# Side-chain substitutions in a minibinder for a cyanobacterial PAS domain protein

The target is a PAS domain-containing protein from Cyanophyceae.

Target sequence: MIINYLNQTISQANATGIVVVDNNRKMVSLNRKFIEMWGLPSQIVSEQDEKLALEFACSQVKNPNIFIKEIQEIYIYMELEIYDIIKLKDGRLFKRTSQPQYLKEKIVGRIWTFREINQWSIEPELDFIKNKMFLFPSLG

Starting minibinder sequence: GKMSREDRRELKRLIRELMRLVKAFVRDAQRRGEFSPEQEREVRAAVEEVYDFLEEKLPPGDDKLVQLRSQIRAVLQFDDAADFRAQLLIQIAN

The two are predicted to dock like this:
């Protein structure tokens, strides 16, 4: 039981594509999984240009205008956090997250993560939704 | 800028109605083993109503409301029912 938990945790960490972008739109850190998930050509990786990587990714997504809209919003609202699903033309689904990277309360970049999800199941999320509904009345 | 007290009250009402509809949508789907297209339309309409309200009333510089608008906008991106449901649940979970 404990060994299965550890293996699942390690596998989840290895299943996440990660890229860190600085304030000059340079991909200053990324892992192999990110490259593999998007099939990034080695030239785009070596140039570290987020714009080129984004153009390449846009060619693979079903809704490129919506995909880009969220990225455009972070140039206006740099504290924005993104949690969404991206559907690719080949049928894969990625869960995308994005948070600002802080150094002493200053935003110095942005962290993006991507995780392939195979199929959405409602059962585990039902328990979470019940608990979250309790918290929503405190908006404002 | 701040949203007015009246507008905050209305936003809270819209969110409560949305969450009521989502709860019923998910609960009934679990009981029946399938999702109701009619309930999906109701949830989608409630999501649209929250989004429209935020687009009209969002005050400048309110980071929480900008965040909420981004989450609501993400839900509306999919016409496909399965994609809509997956996005809805992810946004509610976060």
């Amino acid at each position: 039981m404990i060994i299965n938990y550890l293996n699942q945790t390690i596998s989840q960490a290895n299943a996440t594509g990660i890229v860190v972008v600085d304030n000059n739109r340079k991909m200053v850190s990324l892992n192999r999984k990110f490259i593999e998930m998007w099939g990034l050509p080695s030239q785009i990786v070596s140039e570290q240009d987020e714009k080129l990587a984004l153009e390449f990714a846009c060619s693979q997504v079903k809704n490129p205008n919506i995909f880009i809209k969220e990225i455009q919003e972070i140039y206006i609202y740099m504290e924005l956090e993104i949690y969404d699903i991206i559907k690719l033309k080949d049928g894969r689904l990625f869960k995308r997250t994005s948070q600002p990277q802080y150094l002493k309360e200053k935003i110095v970049g942005r962290i993006w993560t991507f995780r392939e999800i195979n199929q959405w199941s409602i059962e585990p999320e039902l328990d979470f939704i019940k608990n979250k509904m309790f918290l929503f009345p405190s908006l404002g | 800028g701040k949203m007015s007290r009246e507008d905050r009250r209305e936003l809270k009402r819209l969110i409560r109605e949305l969450m009521r509809l989502v709860k019923a949508f998910v609960r009934d789907a679990q009981r029946r083993g399938e999702f109701s297209p009619e309930q999906e339309r109701e949830v989608r309409a409630a999501v649209e109503e929250v989004y429209d309200f935020l687009e009209e009333k969002l005050p400048p510089g309110d980071d929480k409301l900008v965040q909420l608008r981004s989450q609501i906008r993400a839900v509306l991106q999919f016409d496909d029912a399965a994609d809509f449901r997956a996005q809805l649940l992810i946004q509610i979970a976060n």

Every structure and change in binding described here is a computed prediction, not a measurement.

## Ile90→Val

Ile90, in the binder's fourth helix, rests against the target's Ile85, Lys95 and Trp120. Someone claims that Ile90→Val makes a better binder. Do you agree?

The prediction agrees: this mutant binds better. Valine, one carbon smaller, keeps only the Ile85 contact, so a compact branched side chain may fit more comfortably against this target strand. The mutant becomes the parent sequence, the best design so far and the basis for the next comparison.

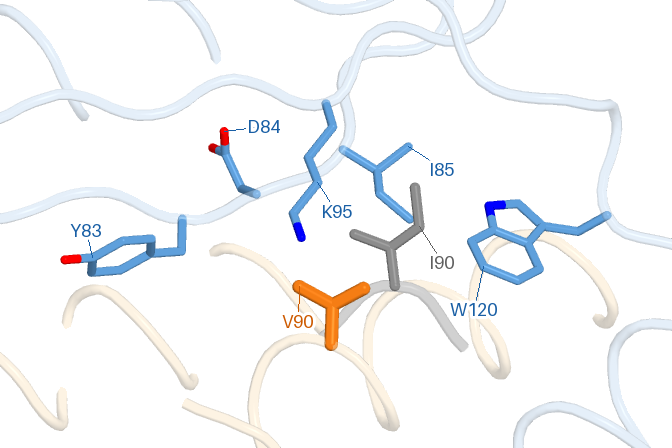
Ile90→Val, with the old side chain in gray, the new one in orange, and target residues including Ile85, Lys95 and Trp120 in blue. Each close-up shows one of several predicted models, with close polar atoms joined by dashes; only those that persist from model to model count as bonds in the text.

## Gln77→Trp

Gln77, in the binder's third helix, lies against Ile66 on a target helix. Suppose we swap in tryptophan. Would that be an upgrade?

No, it is a large predicted downgrade, and Gln77 stays. No reliable bound arrangement emerges, so there are no new contacts to read. The double ring may simply be too bulky for this spot.

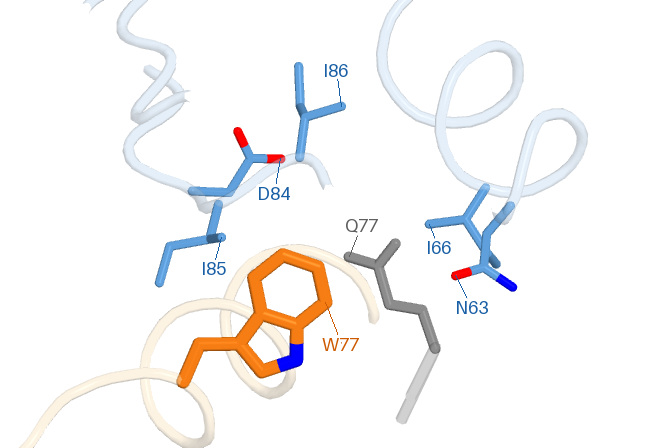
Gln77→Trp laid onto the parent's pose, near target Asn63, Ile66 and Ile85.

## Arg69→Pro

The binder's Arg69, also in helix 3, forms a salt bridge with target Glu73. What verdict would you give Arg69→Pro?

Strongly unfavourable: predicted binding drops sharply, and the parent sequence stands. The mutant cannot be placed on the target with confidence. Proline removes the positive charge and tends to disrupt helices, and either effect could be responsible.

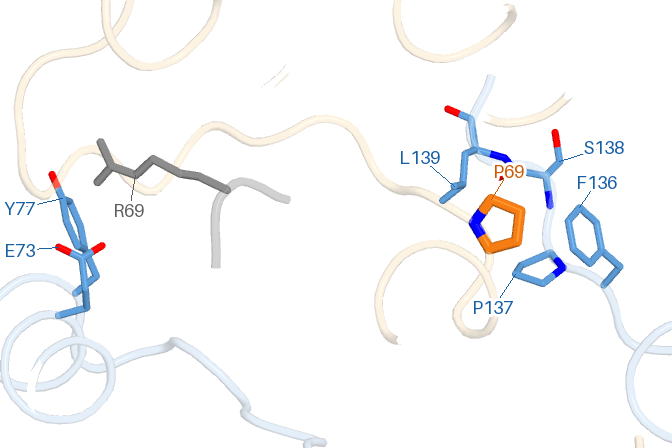
Arg69→Pro laid onto the parent's pose, near target Glu73, Tyr77 and Phe136.

## Asp63→Leu

Asp63, in binder helix 3, holds its negative charge close to another, the target's loop residue Glu79. Does Asp63→Leu compromise recognition?

No, predicted recognition improves greatly, and Leu63 joins the parent sequence. Leucine nestles against Glu79, while binder Ala86 gains contact with target Ile122. The likely explanation is that repulsion gives way to a nonpolar contact with the carbon portion of the glutamate.

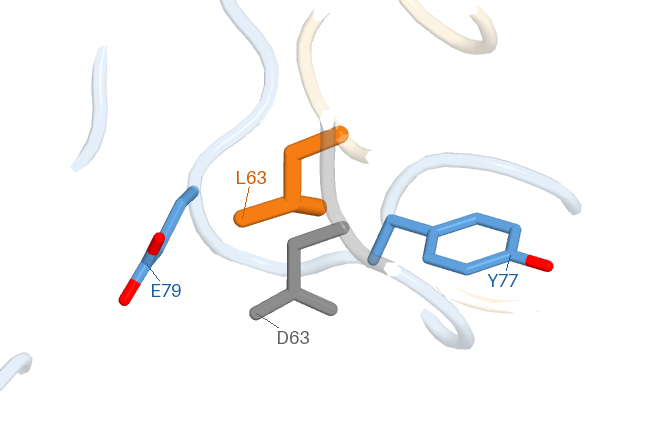
Asp63→Leu beside target Tyr77 and Glu79.

## Arg69→Asn

Arg69→Asn puts a short, neutral amide in place of the binder arginine that pairs with target Glu73. Would you agree that this makes a better binder?

The prediction disagrees: binding is far worse, with no dependable pose, so Arg69 remains. Asparagine is less disruptive to a helix than proline, though still a poor helix former. The failure of both points to the lost salt bridge as a probable shared cause.

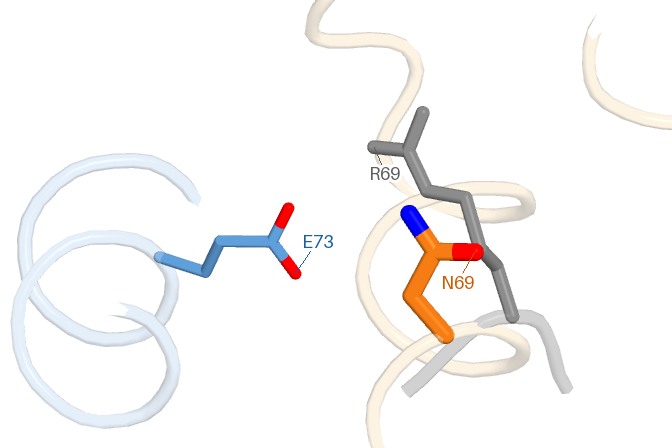
Arg69→Asn laid onto the parent's pose, beside target Glu73.

## Asn94→His

Asn94, at the binder's C-terminus, leans on target Tyr83. Would histidine here be an upgrade?

No, the prediction is more of a wash, and Asn94 is retained. Histidine touches the same tyrosine, suggesting that either polar side chain can supply this contact.

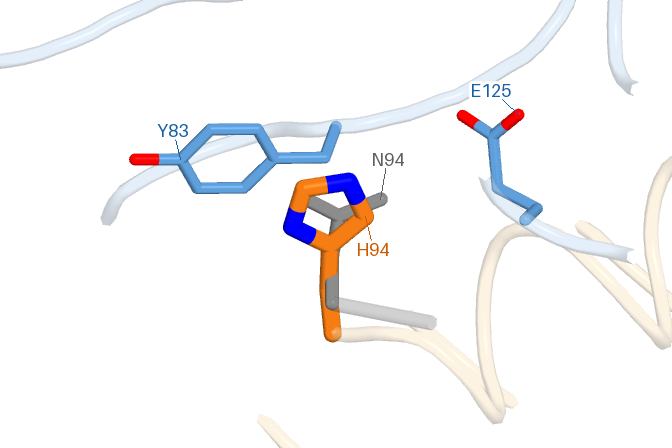
Asn94→His with target Tyr83 and Glu125.

## Ser36→Asp

Ser36 sits in a binder loop and has no lasting contact with the target. How would you judge Ser36→Asp?

Neutral: computed binding is flat, and the parent sequence is unchanged. Aspartate finds no partner on the target either, so its charge probably just faces solvent.

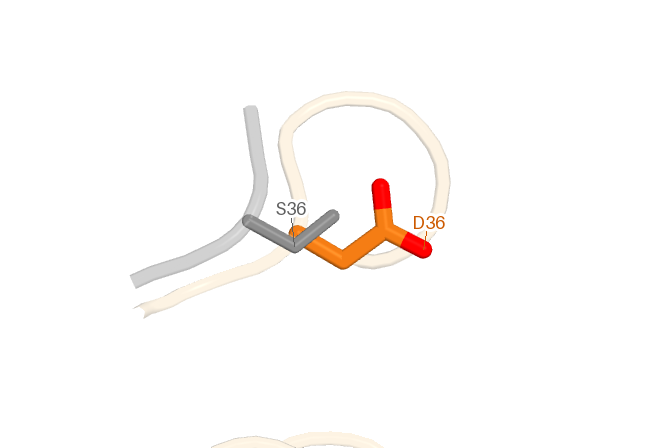
Ser36→Asp, with no target residue close enough to draw.

## Met19→Arg and Ala74→Leu

Met19, in binder helix 1, only grazes target Met133, while Ala74 in helix 3 just reaches target Glu70 and Asp84. Does combining Met19→Arg with Ala74→Leu compromise recognition?

No, modelled recognition improves, and both substitutions are carried forward. Arg19 hydrogen-bonds to the backbone of target Phe136, and Leu74 settles against Glu70 and Asp84. Elsewhere, binder Gln30 and Phe35 meet target Leu126, and Phe35 also reaches Ile122. Binder Ala86 and Gln87 lose their packing with target Ile122 and Ile85, respectively.

A new hydrogen bond and a better-filled gap could each help, but this mutant cannot separate them.

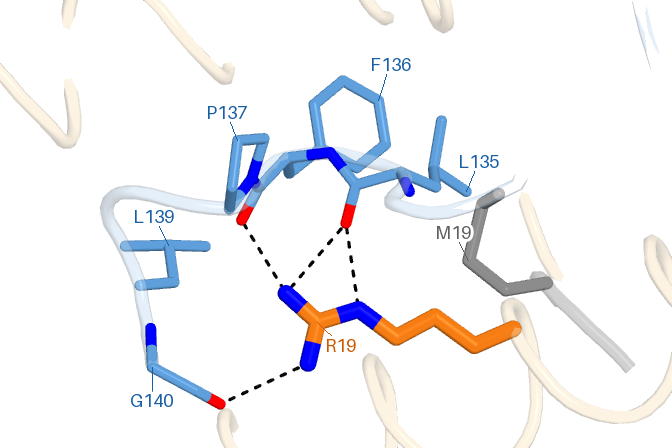
Met19→Arg near target Leu135, Phe136, Pro137 and Leu139.

## Gln91→Tyr

Gln91, in binder helix 4, hydrogen-bonds to the backbone of target Tyr83. Someone proposes that Gln91→Tyr improves on the parent sequence. Agree or disagree?

Disagree; it is predicted to bind far worse and is dropped. Tyrosine loses the hydrogen bond and only brushes target Phe134, Leu135 and Phe136. Binder Phe35, Gln77 and Phe78 also lose contacts, although binder Asp83 gains a hydrogen bond to target Gln119. The strand's backbone seems to suit a slim amide whose geometry a rigid ring cannot copy.

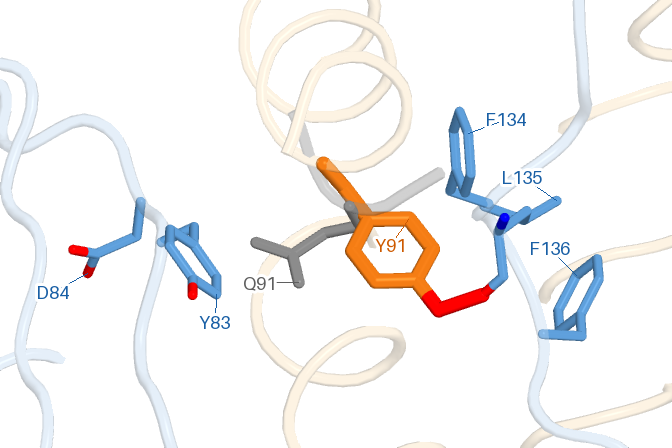
Gln91→Tyr with target Tyr83, Asp84, Phe134, Leu135 and Phe136.

## Ser70→Leu and Phe78→Ser

Ser70, in binder helix 3, hydrogen-bonds to target Glu70, and Phe78 in the following loop lies against target Lys87. Suppose we make Ser70→Leu and Phe78→Ser together. Is that an upgrade?

No, it is a steep downgrade in predicted binding, and neither is kept. Leu70 merely skims Glu70 and its neighbours, and Ser78 has no stable target contact. Binder Arg73 stops packing against target Ile66 and Lys69, yet sits near that lysine's like charge. A hydrogen bond does appear between binder Asp79 and target Asn63. Losing the hydroxyl at 70, the ring at 78, or both could explain the decline.

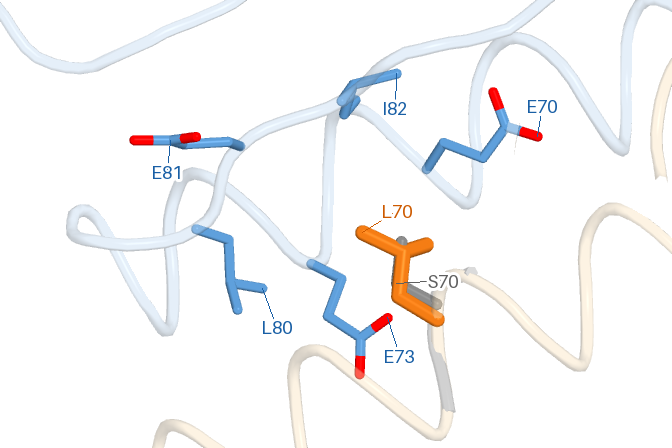
Ser70→Leu among target Glu70, Glu73, Leu80, Glu81 and Ile82.

## Val47→Leu

Val47, in binder helix 2, makes no consistent contact with the target. What is your verdict on Val47→Leu?

Favourable: predicted binding goes up, and Leu47 enters the parent sequence. The contacts do not explain why. Leucine does not engage the target either, and binder Val26 and Val66 lose touch with target Ile129 and Leu80, respectively. Leucine's stronger preference for helices might steady the binder's own fold.

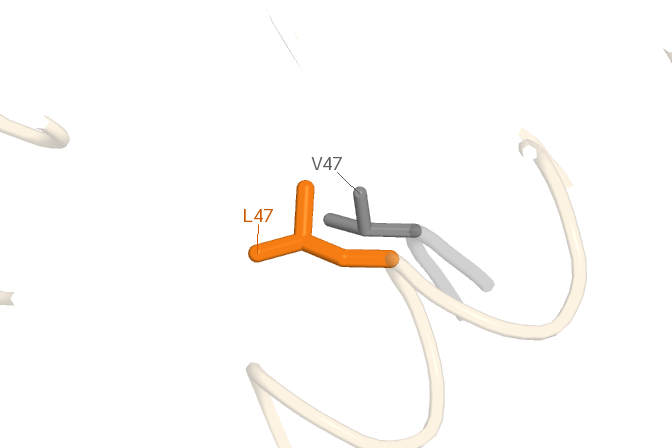
Val47→Leu, with no target residue near enough to show.

## Ala86→Phe

In the current parent sequence, Ala86 of helix 4 tucks against target Ile122. Does Ala86→Phe compromise recognition?

Yes, severely in the prediction, so alanine stays. The ring contacts target Ile85 and Ile117 instead. Binder Phe78 parts from target Lys87, while binder Val66 regains target Leu80. The extra bulk probably forces a poorer fit along this part of the interface.

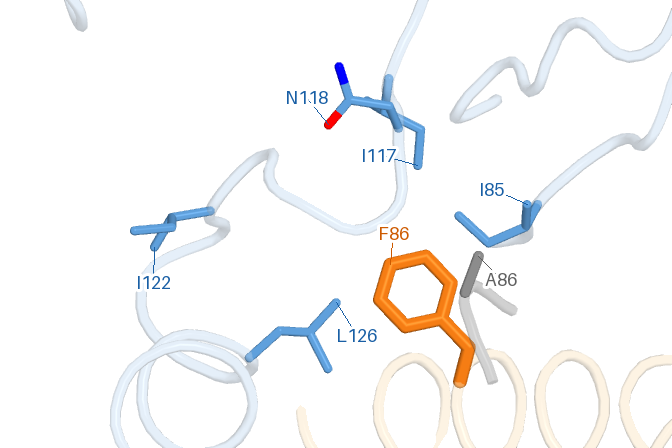
Ala86→Phe with target Ile85, Ile117 and Ile122.

## Lys23→Ile

Lys23, in binder helix 1, has no persistent target contact in the parent sequence. Would you accept the claim that Lys23→Ile makes a better binder?

The prediction does not support it: binding is about equal, and Lys23 remains. Isoleucine also fails to engage the target, and binder Val90 loses a contact with target Tyr83. Added nonpolar surface presumably offers little without a partner.

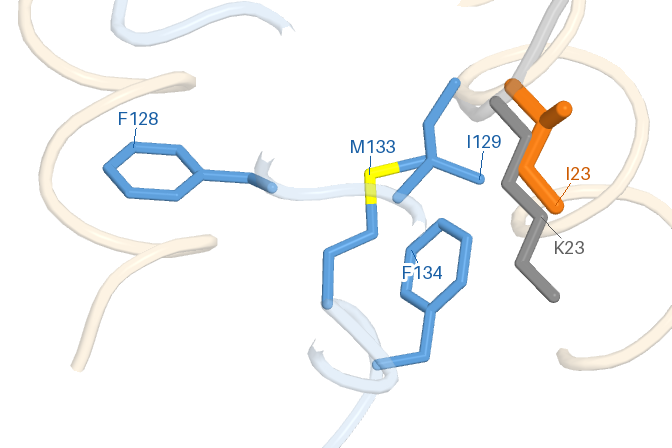
Lys23→Ile near target Phe128, Ile129, Met133 and Phe134.

## Gln30→Ala

Further along binder helix 1, Gln30 now touches target Leu126 only lightly. Would trimming it to alanine be an upgrade?

No, computed binding hardly moves, and the substitution is left out. Ala30 rests against target Lys130, apparently trading one minor contact for another.

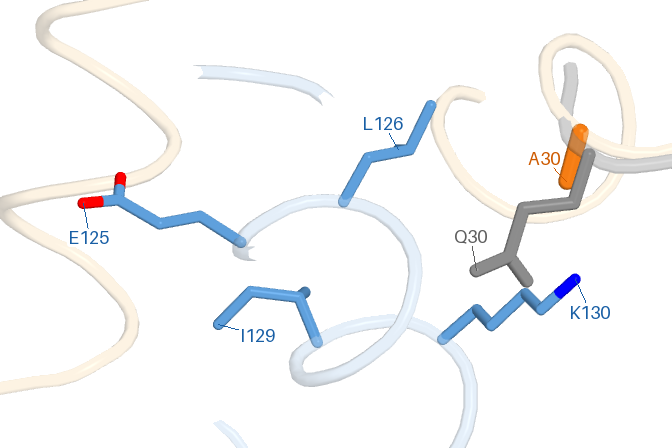
Gln30→Ala with target Glu125, Leu126, Ile129 and Lys130.

## Ile92→Val

Ile92, in binder helix 4, makes glancing contact with target Phe134. What verdict does Ile92→Val deserve?

Neutral: predicted binding is level, and Ile92 stays. Valine meets target Ile129, Met133 and Leu135, but these new contacts bring no clear benefit. Either branched nonpolar side chain seems adequate.

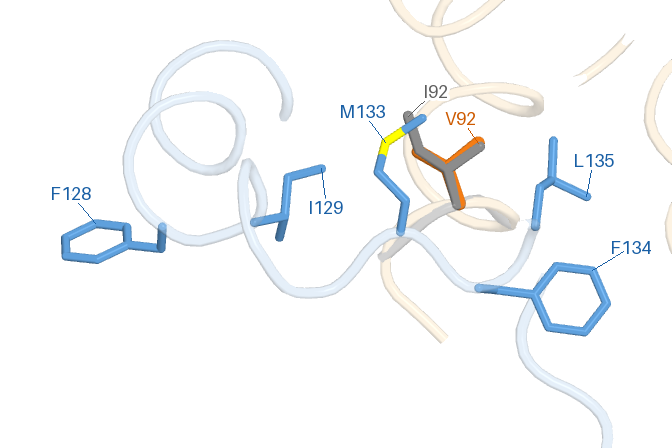
Ile92→Val near target Ile129, Met133, Phe134 and Leu135.

## Arg19→Ile

The binder's Arg19 now lies against target Phe136. Does Arg19→Ile compromise recognition?

No, predicted recognition is essentially unaffected, and the parent sequence keeps arginine. Ile19 has no regular target partner, while binder Val26 picks up target Met133. Arginine therefore looks dispensable here, which hints, without proving, that Leu74 mattered more in their joint substitution.

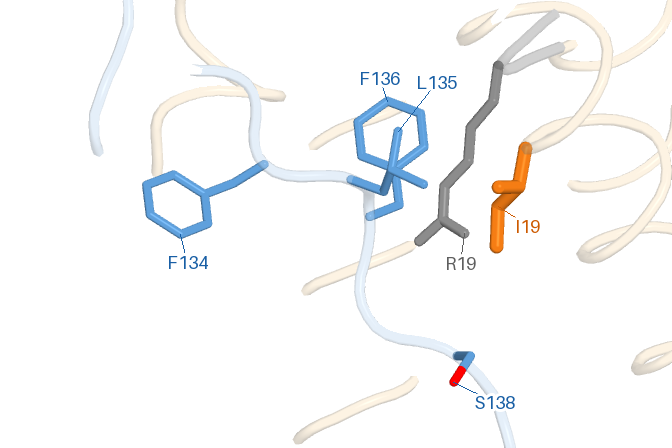
Arg19→Ile near target Phe134, Leu135, Phe136 and Ser138.

## What this target wants from a binder

The best design of the series carries Met19→Arg, Val47→Leu, Asp63→Leu, Ala74→Leu and Ile90→Val. It is predicted to bind far better than the start, with a confidently modelled interface.

Its sequence: GKMSREDRRELKRLIRELRRLVKAFVRDAQRRGEFSPEQEREVRAALEEVYDFLEEKLPPGDLKLVQLRSQIRLVLQFDDAADFRAQLLVQIAN

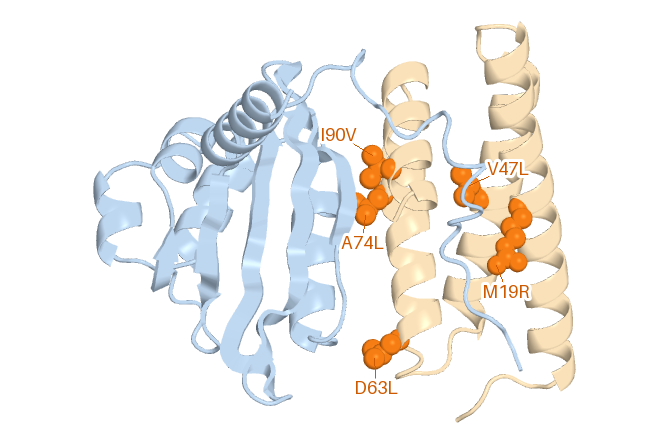
The whole final complex, with the target in pale blue, the binder in pale orange, and side chains that differ from the start as orange spheres.

Binder helices 3 and 4 carry most of the modelled interface. On helix 3, the predictions favor positive charge facing the target's acidic helix: Arg69 pairs with target Glu73, and Arg73 with target Glu70 and Glu73. They strongly prefer leucine to aspartate at binder position 63, beside target Glu79. The binder's small polar Ser70, nonpolar Leu74 and aromatic Phe78 also belong to the favored arrangement, though each is tested only in a double substitution.

On helix 4, the predictions favor compact side chains at 86 and 90, along with glutamine at 91 to hydrogen-bond to the target strand's backbone, as binder Gln87 also does. Away from the interface, they prefer leucine to valine at 47. Binder positions 19, 23, 30, 36, 92 and 94 tolerate the single substitutions tried.

The predictions argue against placing an acid at binder position 63, giving up Arg69, replacing Ser70 and Phe78 together, or putting large aromatic rings at 77, 86 or 91.